Substitutions in a minibinder against a bacterial serine/threonine-protein phosphatase

The target is a bacterial serine/threonine-protein phosphatase.

Target sequence: MTPFTFQTATLSRPGTRADNEDACDWRDGLWIVADGLGGHGGGEVASRLAVDALLTALPPDTPLTPEPLEHAVTAAAESLRARQSKDPSLSGMRTTLVALMSDGEHALWLHLGDSRLYAFRDGRLLIQTADHSVPQALVRAGELTPEAIRFHEDRNRLLRTLGEEKPPRPTLADAPLTLQSGDAFLLCTDGFWESVTESEMEIALAKSPDPTQWLARLELNLVRQVRPDQDNYTAIAVFIDTENAPA

Starting binder sequence: MYIEDLTPAEREEMLRVVGEMHPEMAQAAERKLLQWEATGDPELERKYYDALEAVLARYEDAMGL

The two are predicted to dock like this:
């Protein structure tokens, strides 16, 4: 059985902010997005440390099972805590995390916070991670609609982040997803998904032959709204493909 | 802190403290508890604990934790 290949594109912008505290990076088979939280400094340090720690902990020959992902998050947490120890000005630094790992036949993912993974199949949303946030907890409780999350007064109140003293509690995929040709993934920070709806993601996907064009169309939708206070926005787009001869 | 680490008395105090500032959030959790007690439905139990997670976040804010 021949594993699928990947096409990847990334996008990261400060928006209207002076600094970009998001981080992202990838290698073939591993994609990572982190949203640094720096109300009192250091968000850019936290997000970069988390991304780099995962890349180090998850080399290309890593088995596609939950345990390496769990260990990588622990290593990232230890890296943040070590830096917080050495520099009290960073004691409040936190970050979200969302990561996708694949061997070309299956995919696994994890998240911590309100950065999201979306998976699409046949042009339709298949999977969306559930935020570790106050409004998402209210949605699960039946007290808020999912559509209201973007407008909730507590939309920025996270329940879990990396960099807290307590051990991290990431959510992992329930089971590996068996990949199919034409599958697509989007990993993004809240500045991206707050500004682009899931329907817009599907519509733009249907019009895009590659992930670079998909992200370009979505960014046009985002900037067209002309927001005077646009947060940092970051996304990684991944297409799952077999190299097929044209018909 | 985690919901599972709270005694029933600690949970009740948490709901009382948060209910003074965010009554809708505390009331939502209490409604889920009553519905679960009336039915035994495990989905309502899960929804109760989901609502409590939101309450705990606000309690931690109020207590400076």
């Amino acid at each position: 059985m021949t594993p699928f290949t990947f096409q990847t594109a990334t996008l990261s912008r400060p928006g209207t902010r002076a600094d970009n505290e998001d981080a992202c990076d990838w290698r073939d088979g591993l994609w990572i997005v982190a949203d640094g939280l720096g109300g009192h400094g250091g968000g850019e340090v936290a997000s970069r440390l988390a991304v780099d720690a995962l890349l180090t902990a998850l080399p290309p020959d890593t088995p596609l099972t939950p345990e390496p992902l769990e260990h990588a998050v622990t290593a990232a947490a230890e890296s943040l805590r070590a830096r917080q120890s050495k520099d009290p000005s960073l004691s409040g630094m936190r970050t979200t995390l969302v990561a996708l790992m694949s061997d070309g036949e299956h995919a696994l993912w994890l998240h911590l916070g309100d950065s999201r993974l979306y998976a699409f199949r046949d042009g339709r949303l298949l999977i969306q991670t559930a935020d570790h946030s106050v409004p998402q907890a209210l949605v699960r409780a039946g007290e808020l609609t999912p559509e209201a999350i973007r407008f909730h007064e507590d939309r920025n109140r996270l329940l879990r982040t990396l960099g807290e003293e307590k051990p991290p509690r990431p959510t992992l995929a329930d089971a590996p997803l068996t990949l199919q040709s034409g599958d697509a993934f989007l990993l993004c920070t809240d500045g991206f998904w707050e500004s682009v709806t899931e329907s817009e993601m599907e519509i733009a996907l249907a019009k895009s032959p590659d992930p670079t064009q998909w992200l370009a169309r979505l960014e046009l939708n985002l900037v067209r709204q002309v927001r005077p206070d646009q947060d940092n926005y970051t996304a990684i787009a991944v297409f799952i493909d077999t190299e097929n001869a044209p018909a | 802190m985690y919901i599972e680490d709270l005694t029933p008395a600690e949970r009740e105090e948490m709901l009382r403290v948060v209910g003074e500032m965010h009554p809708e959030m505390a009331q939502a959790a209490e409604r889920k508890l009553l519905q679960w007690e009336a039915t035994g439905d495990p989905e309502l139990e899960r929804k109760y604990y989901d609502a409590l997670e939101a309450v705990l976040a606000r309690y931690e804010d109020a207590m400076g934790l």

Nothing here was measured; all structures and effects on binding come from computational prediction.

Our model suggests that Asp61Gln hinders recognition of the target, so the starting design remains the current lead. Asp61, in the binder's third helix, forms a salt bridge with target Arg157. With glutamine the complex cannot be placed confidently, perhaps because a neutral amide cannot supply that charge pairing.

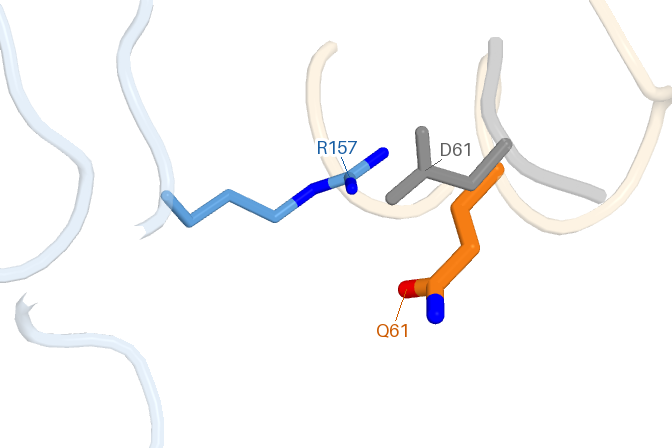
Asp61Gln beside target Arg157, with the old side chain in gray, the new one in orange and target residues in blue. Throughout, dashed lines are the polar contacts of just the one model drawn; only those that persist from model to model count as bonds in the text.

The Met25Leu variant is predicted to bind more tightly than the current lead, and it takes over that role. Met25, in the binder's second helix, only grazes target Val134 and Asp154, whereas leucine packs against target Leu138. This hydrophobic contact plausibly outweighs the polar contacts lost elsewhere, including the salt bridge from binder Arg58 to target Glu153.

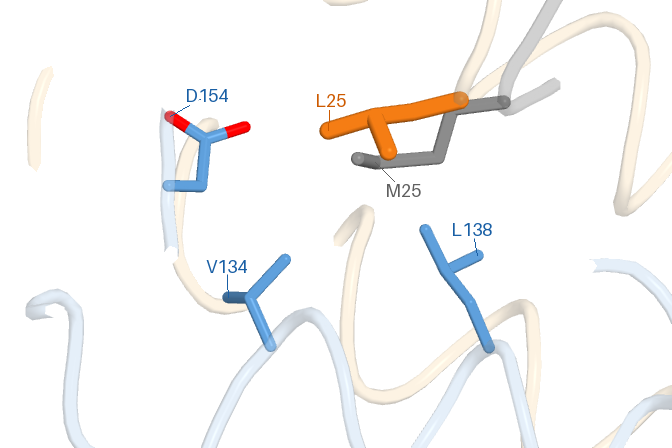
Met25Leu with target Val134, Leu138 and Asp154.

With Asp61Glu, predicted binding deteriorates sharply relative to the current lead. Binder Asp61 both rests against target Arg157 and pairs with its charge, while the glutamate variant yields no reliable complex. Charge alone is evidently not enough. Glutamate and glutamine are both a carbon longer than aspartate, which suggests that reach matters here.

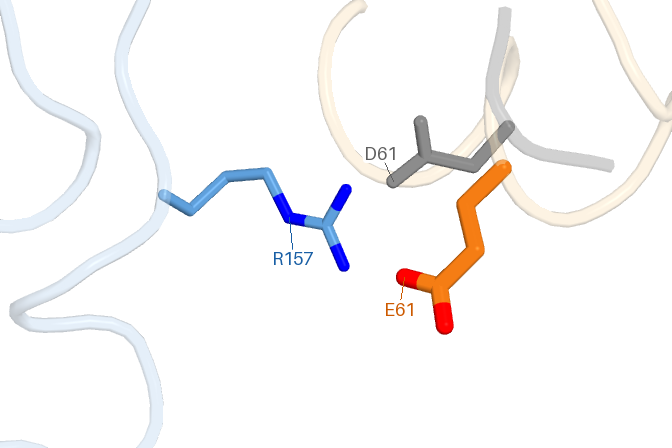
Asp61Glu with target Arg157.

Ala57Leu brings a large impairment in predicted binding. Ala57, in the binder's third helix, lies against target Arg157 and makes a backbone hydrogen bond with it. The model finds no convincing arrangement with leucine, whose branched side chain may be too bulky for so close an approach.

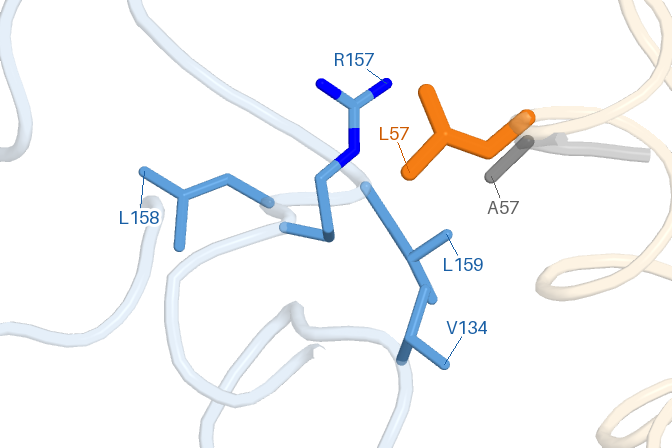
Ala57Leu with target Val134, Arg157, Leu158 and Leu159.

Ala57Arg is expected to make the binder less sticky toward the target. The arginine packs against target Val134 and Leu159 and hydrogen-bonds to the backbone of Leu158, but alanine's contacts with Arg157 are gone. A flexible side chain may find room more easily than leucine does, yet the position seems to prefer a small residue.

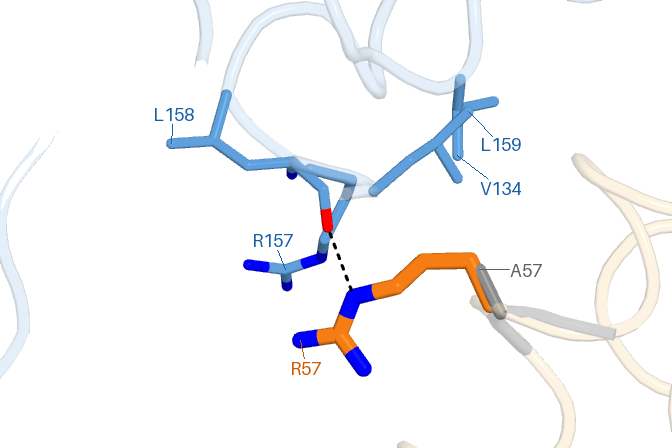
Ala57Arg with target Val134, Arg157, Leu158 and Leu159.

The Arg58Glu form is predicted to perform far worse than the current lead. Arg58, in the binder's third helix, forms a salt bridge with target Asp154 and packs against target Arg157 despite their shared positive charge. Glutamate leaves the binding geometry uncertain. It might seem a good partner for Arg157, but it probably offers less packing surface and brings negative charge near Asp154.

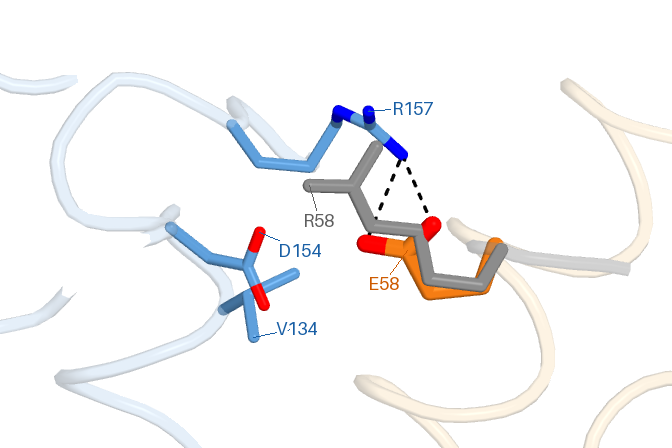
Arg58Glu with target Val134, Asp154 and Arg157.

Our model suggests that Glu60Tyr greatly hinders recognition. Glu60, in the binder's third helix, only brushes target Arg157, and with tyrosine no dependable complex emerges. So slight a contact does not explain so large a loss.

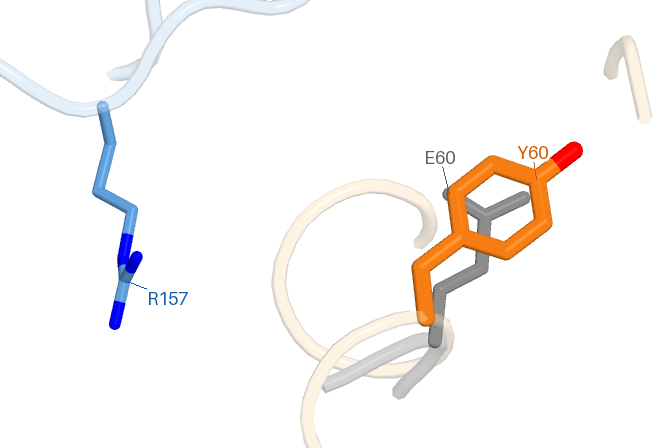
Glu60Tyr with target Arg157.

The Arg58Gln variant is expected to bind far less tightly than the current lead. Glutamine cannot reproduce the binder arginine's salt bridge to target Asp154, and the complex again cannot be modelled with confidence. Since a neutral residue fares as poorly as an acidic one, repulsion is not the whole story, and lost packing against target Arg157 may contribute.

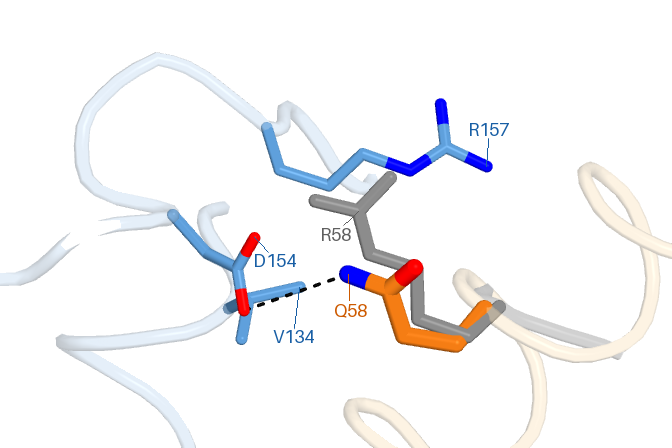
Arg58Gln with target Val134, Asp154 and Arg157.

With Lys47Ile, predicted binding persists essentially unchanged, and the current lead keeps its lysine. Lys47, in the binder's third helix, packs against target Ala141, while isoleucine touches both Ala141 and Arg140. Nearby, binder Glu43 gains a salt bridge to target Arg140, and binder Lys32 shifts its packing from target Glu143 to Ala141. The added contacts bring no net benefit, so either side chain seems to supply enough nonpolar surface.

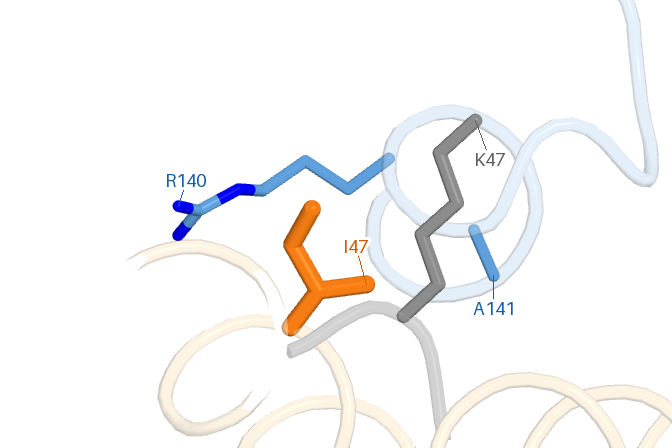
Lys47Ile with target Arg140 and Ala141.

Arg58Phe enhances predicted binding and is carried forward in the current lead. Phenylalanine gives up the salt bridge to target Asp154 but keeps the packing against target Arg157, now without a like charge beside it. Binder His22 gains a hydrogen bond to Asp154, while binder Ala57 loses its contacts with Arg157. An aromatic face suits an arginine neighbor, and the substitutions at position 58 together suggest that a large, flat group matters more than the salt bridge.

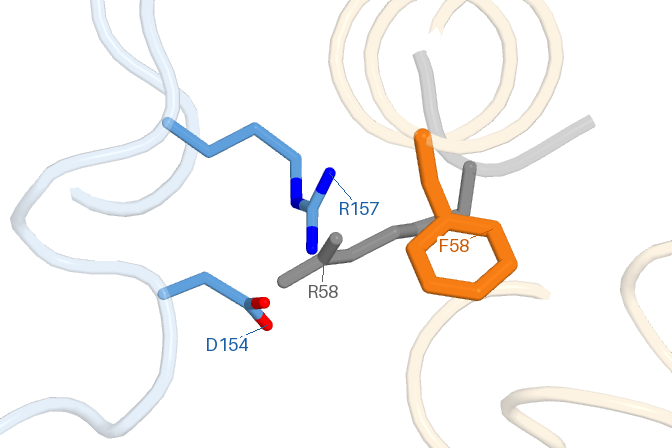
Arg58Phe with target Asp154 and Arg157.

Tyr2Trp is expected to make the binder stickier toward the target, and it joins Leu25 and Phe58 in the current lead. Tyr2, in the binder's N-terminal loop, packs against target Lys166 and Arg169 and can hydrogen-bond to the backbone of Pro167. Tryptophan lacks that bond but extends the packing to target Arg160. Its broader ring probably suits the long, positively charged side chains of this patch.

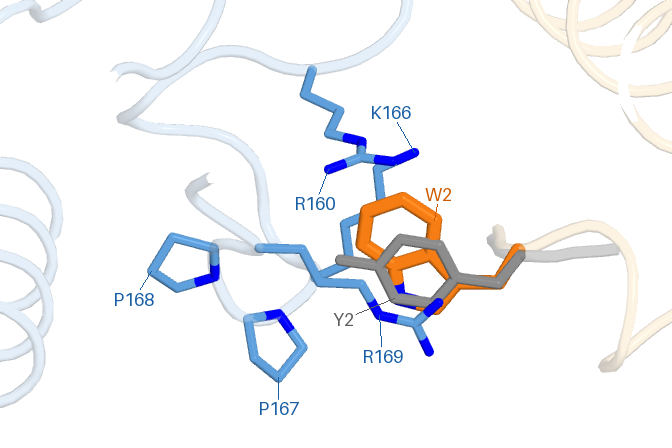
Tyr2Trp with target Arg160, Lys166, Pro167, Pro168 and Arg169.

The Trp2Gln form is predicted to perform worse than the current lead. Where tryptophan lies against target Arg160, Lys166 and Arg169, glutamine merely skims Arg169. Binder Glu4 also loses the salt bridge it makes with Arg169 in the current lead, so the ring may help hold this end of the binder in place.

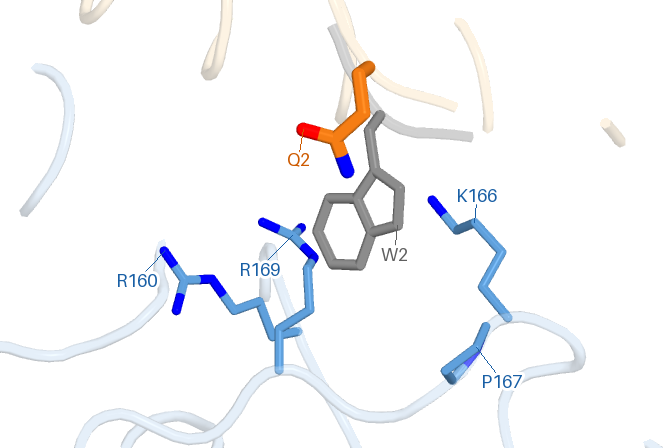
Trp2Gln with target Arg160, Lys166, Pro167 and Arg169.

Our model suggests that Tyr49Leu has little effect on recognition, and the substitution is not kept. Neither residue at this position in the binder's third helix makes lasting contact with the target, which fits the neutral result.

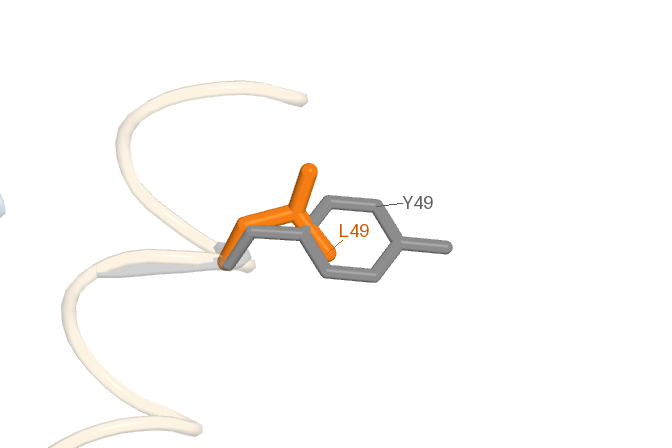
Tyr49Leu, with no target residue near enough to be drawn.

The Trp2Arg variant is predicted to bind far less tightly than the current lead. Of tryptophan's packing partners on the target, arginine retains only Arg169, and it sets a positive charge beside that residue. The salt bridge from binder Glu4 is again lost. Repulsion on top of lost packing would explain why arginine fares worse than glutamine.

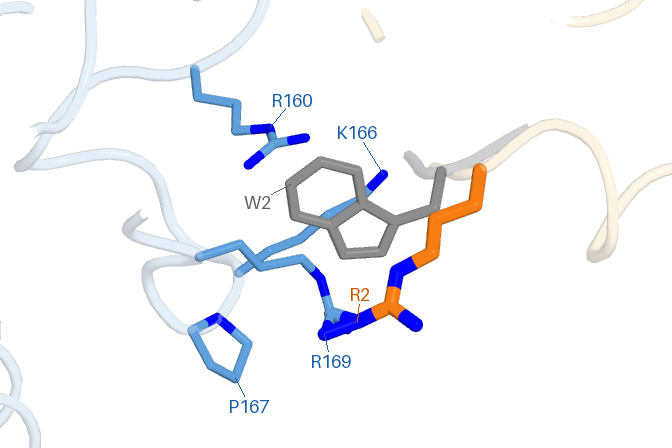
Trp2Arg with target Arg160, Lys166, Pro167 and Arg169.

With Glu53Ile, predicted binding deteriorates severely. Glu53, in the binder's third helix, forms a salt bridge with target Arg140 and packs against target Leu159, and isoleucine preserves only the packing. More distant contacts also go, from binder Trp2, Glu4 and His22 to target Arg160, Arg169 and Glu153, respectively. The salt bridge may therefore help position the whole binder.

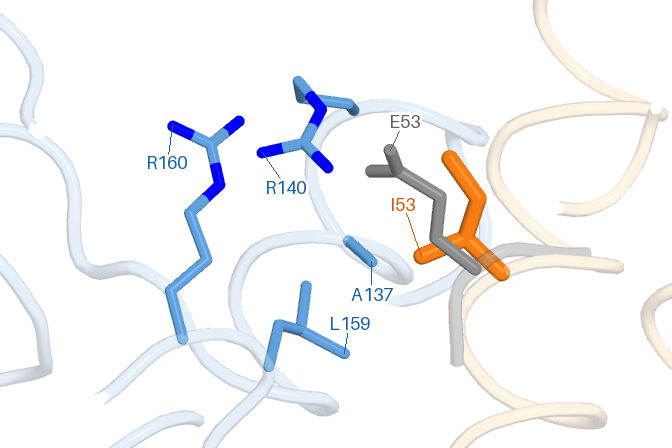
Glu53Ile with target Ala137, Arg140, Leu159 and Arg160.

Phe58Gln causes a major impairment in predicted binding. It removes the binder's ring from against target Arg157, and the model can no longer settle on a complex. Glutamine has now fared poorly in place of both arginine and phenylalanine, supporting the inference that this position needs a broad packing surface.

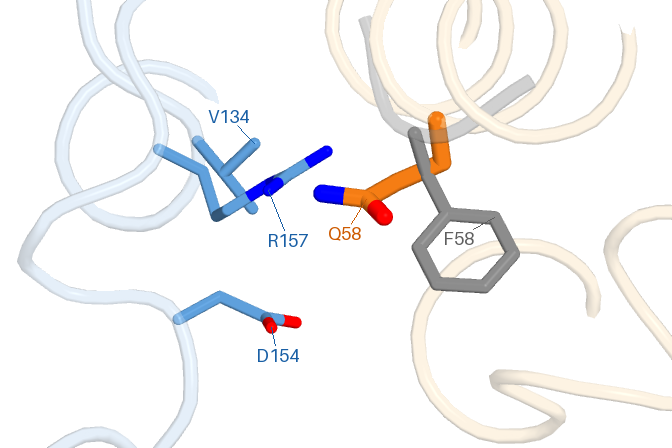
Phe58Gln with target Val134, Asp154 and Arg157.

Arg31Tyr is expected to make the binder much less sticky toward the target. Arg31, in the binder's second helix, forms a salt bridge with target Glu143, and with tyrosine no trustworthy complex is found. The acidic partner probably calls for a positive charge, which the ring cannot provide.

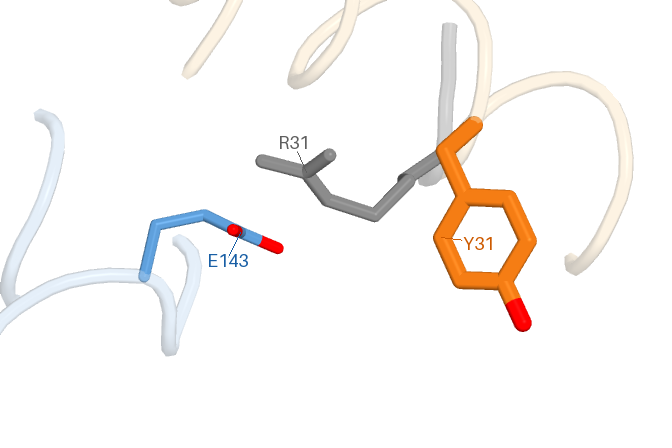
Arg31Tyr with target Glu143.

The best design overall is Tyr2Trp + Met25Leu + Arg58Phe. It is predicted to bind far better than the starting design, and its interface is modelled with confidence.

Final binder sequence: MWIEDLTPAEREEMLRVVGEMHPELAQAAERKLLQWEATGDPELERKYYDALEAVLAFYEDAMGL

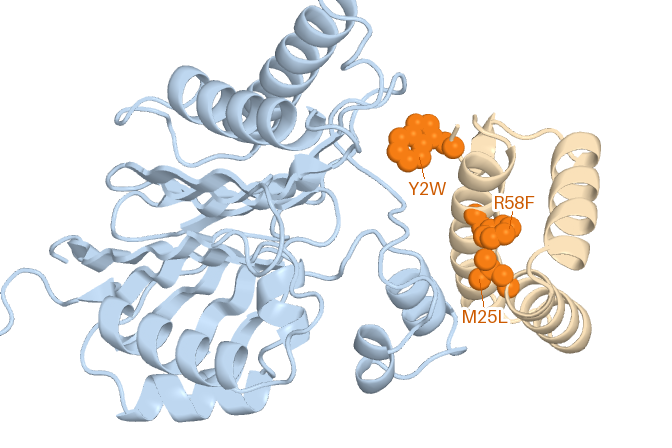
The whole final complex, with the target in pale blue, the binder in pale orange and the side chains that differ from the start as orange spheres.

Against this target, the predictions favor aromatic rings against its basic side chains: tryptophan at binder position 2 for Arg160, Lys166 and Arg169, and phenylalanine at position 58 for Arg157. They also favor leucine at position 25, where it meets target Leu138, and a small alanine at position 57.

The charge pairs that look worth keeping are binder Arg31 with target Glu143, binder Glu53 with target Arg140, and the short binder Asp61 with target Arg157. Binder Glu4, Lys32 and Asp50 also form salt bridges, with target Arg169, Glu143 and Arg140 respectively, but were not varied. Position 47 tolerates isoleucine and position 49 leucine, without predicted gain.

The predictions disfavor glutamine or, especially, arginine at binder position 2, glutamine or glutamate at 58 and 61, larger residues at 57, tyrosine at 60, and uncharged replacements such as tyrosine at 31 and isoleucine at 53.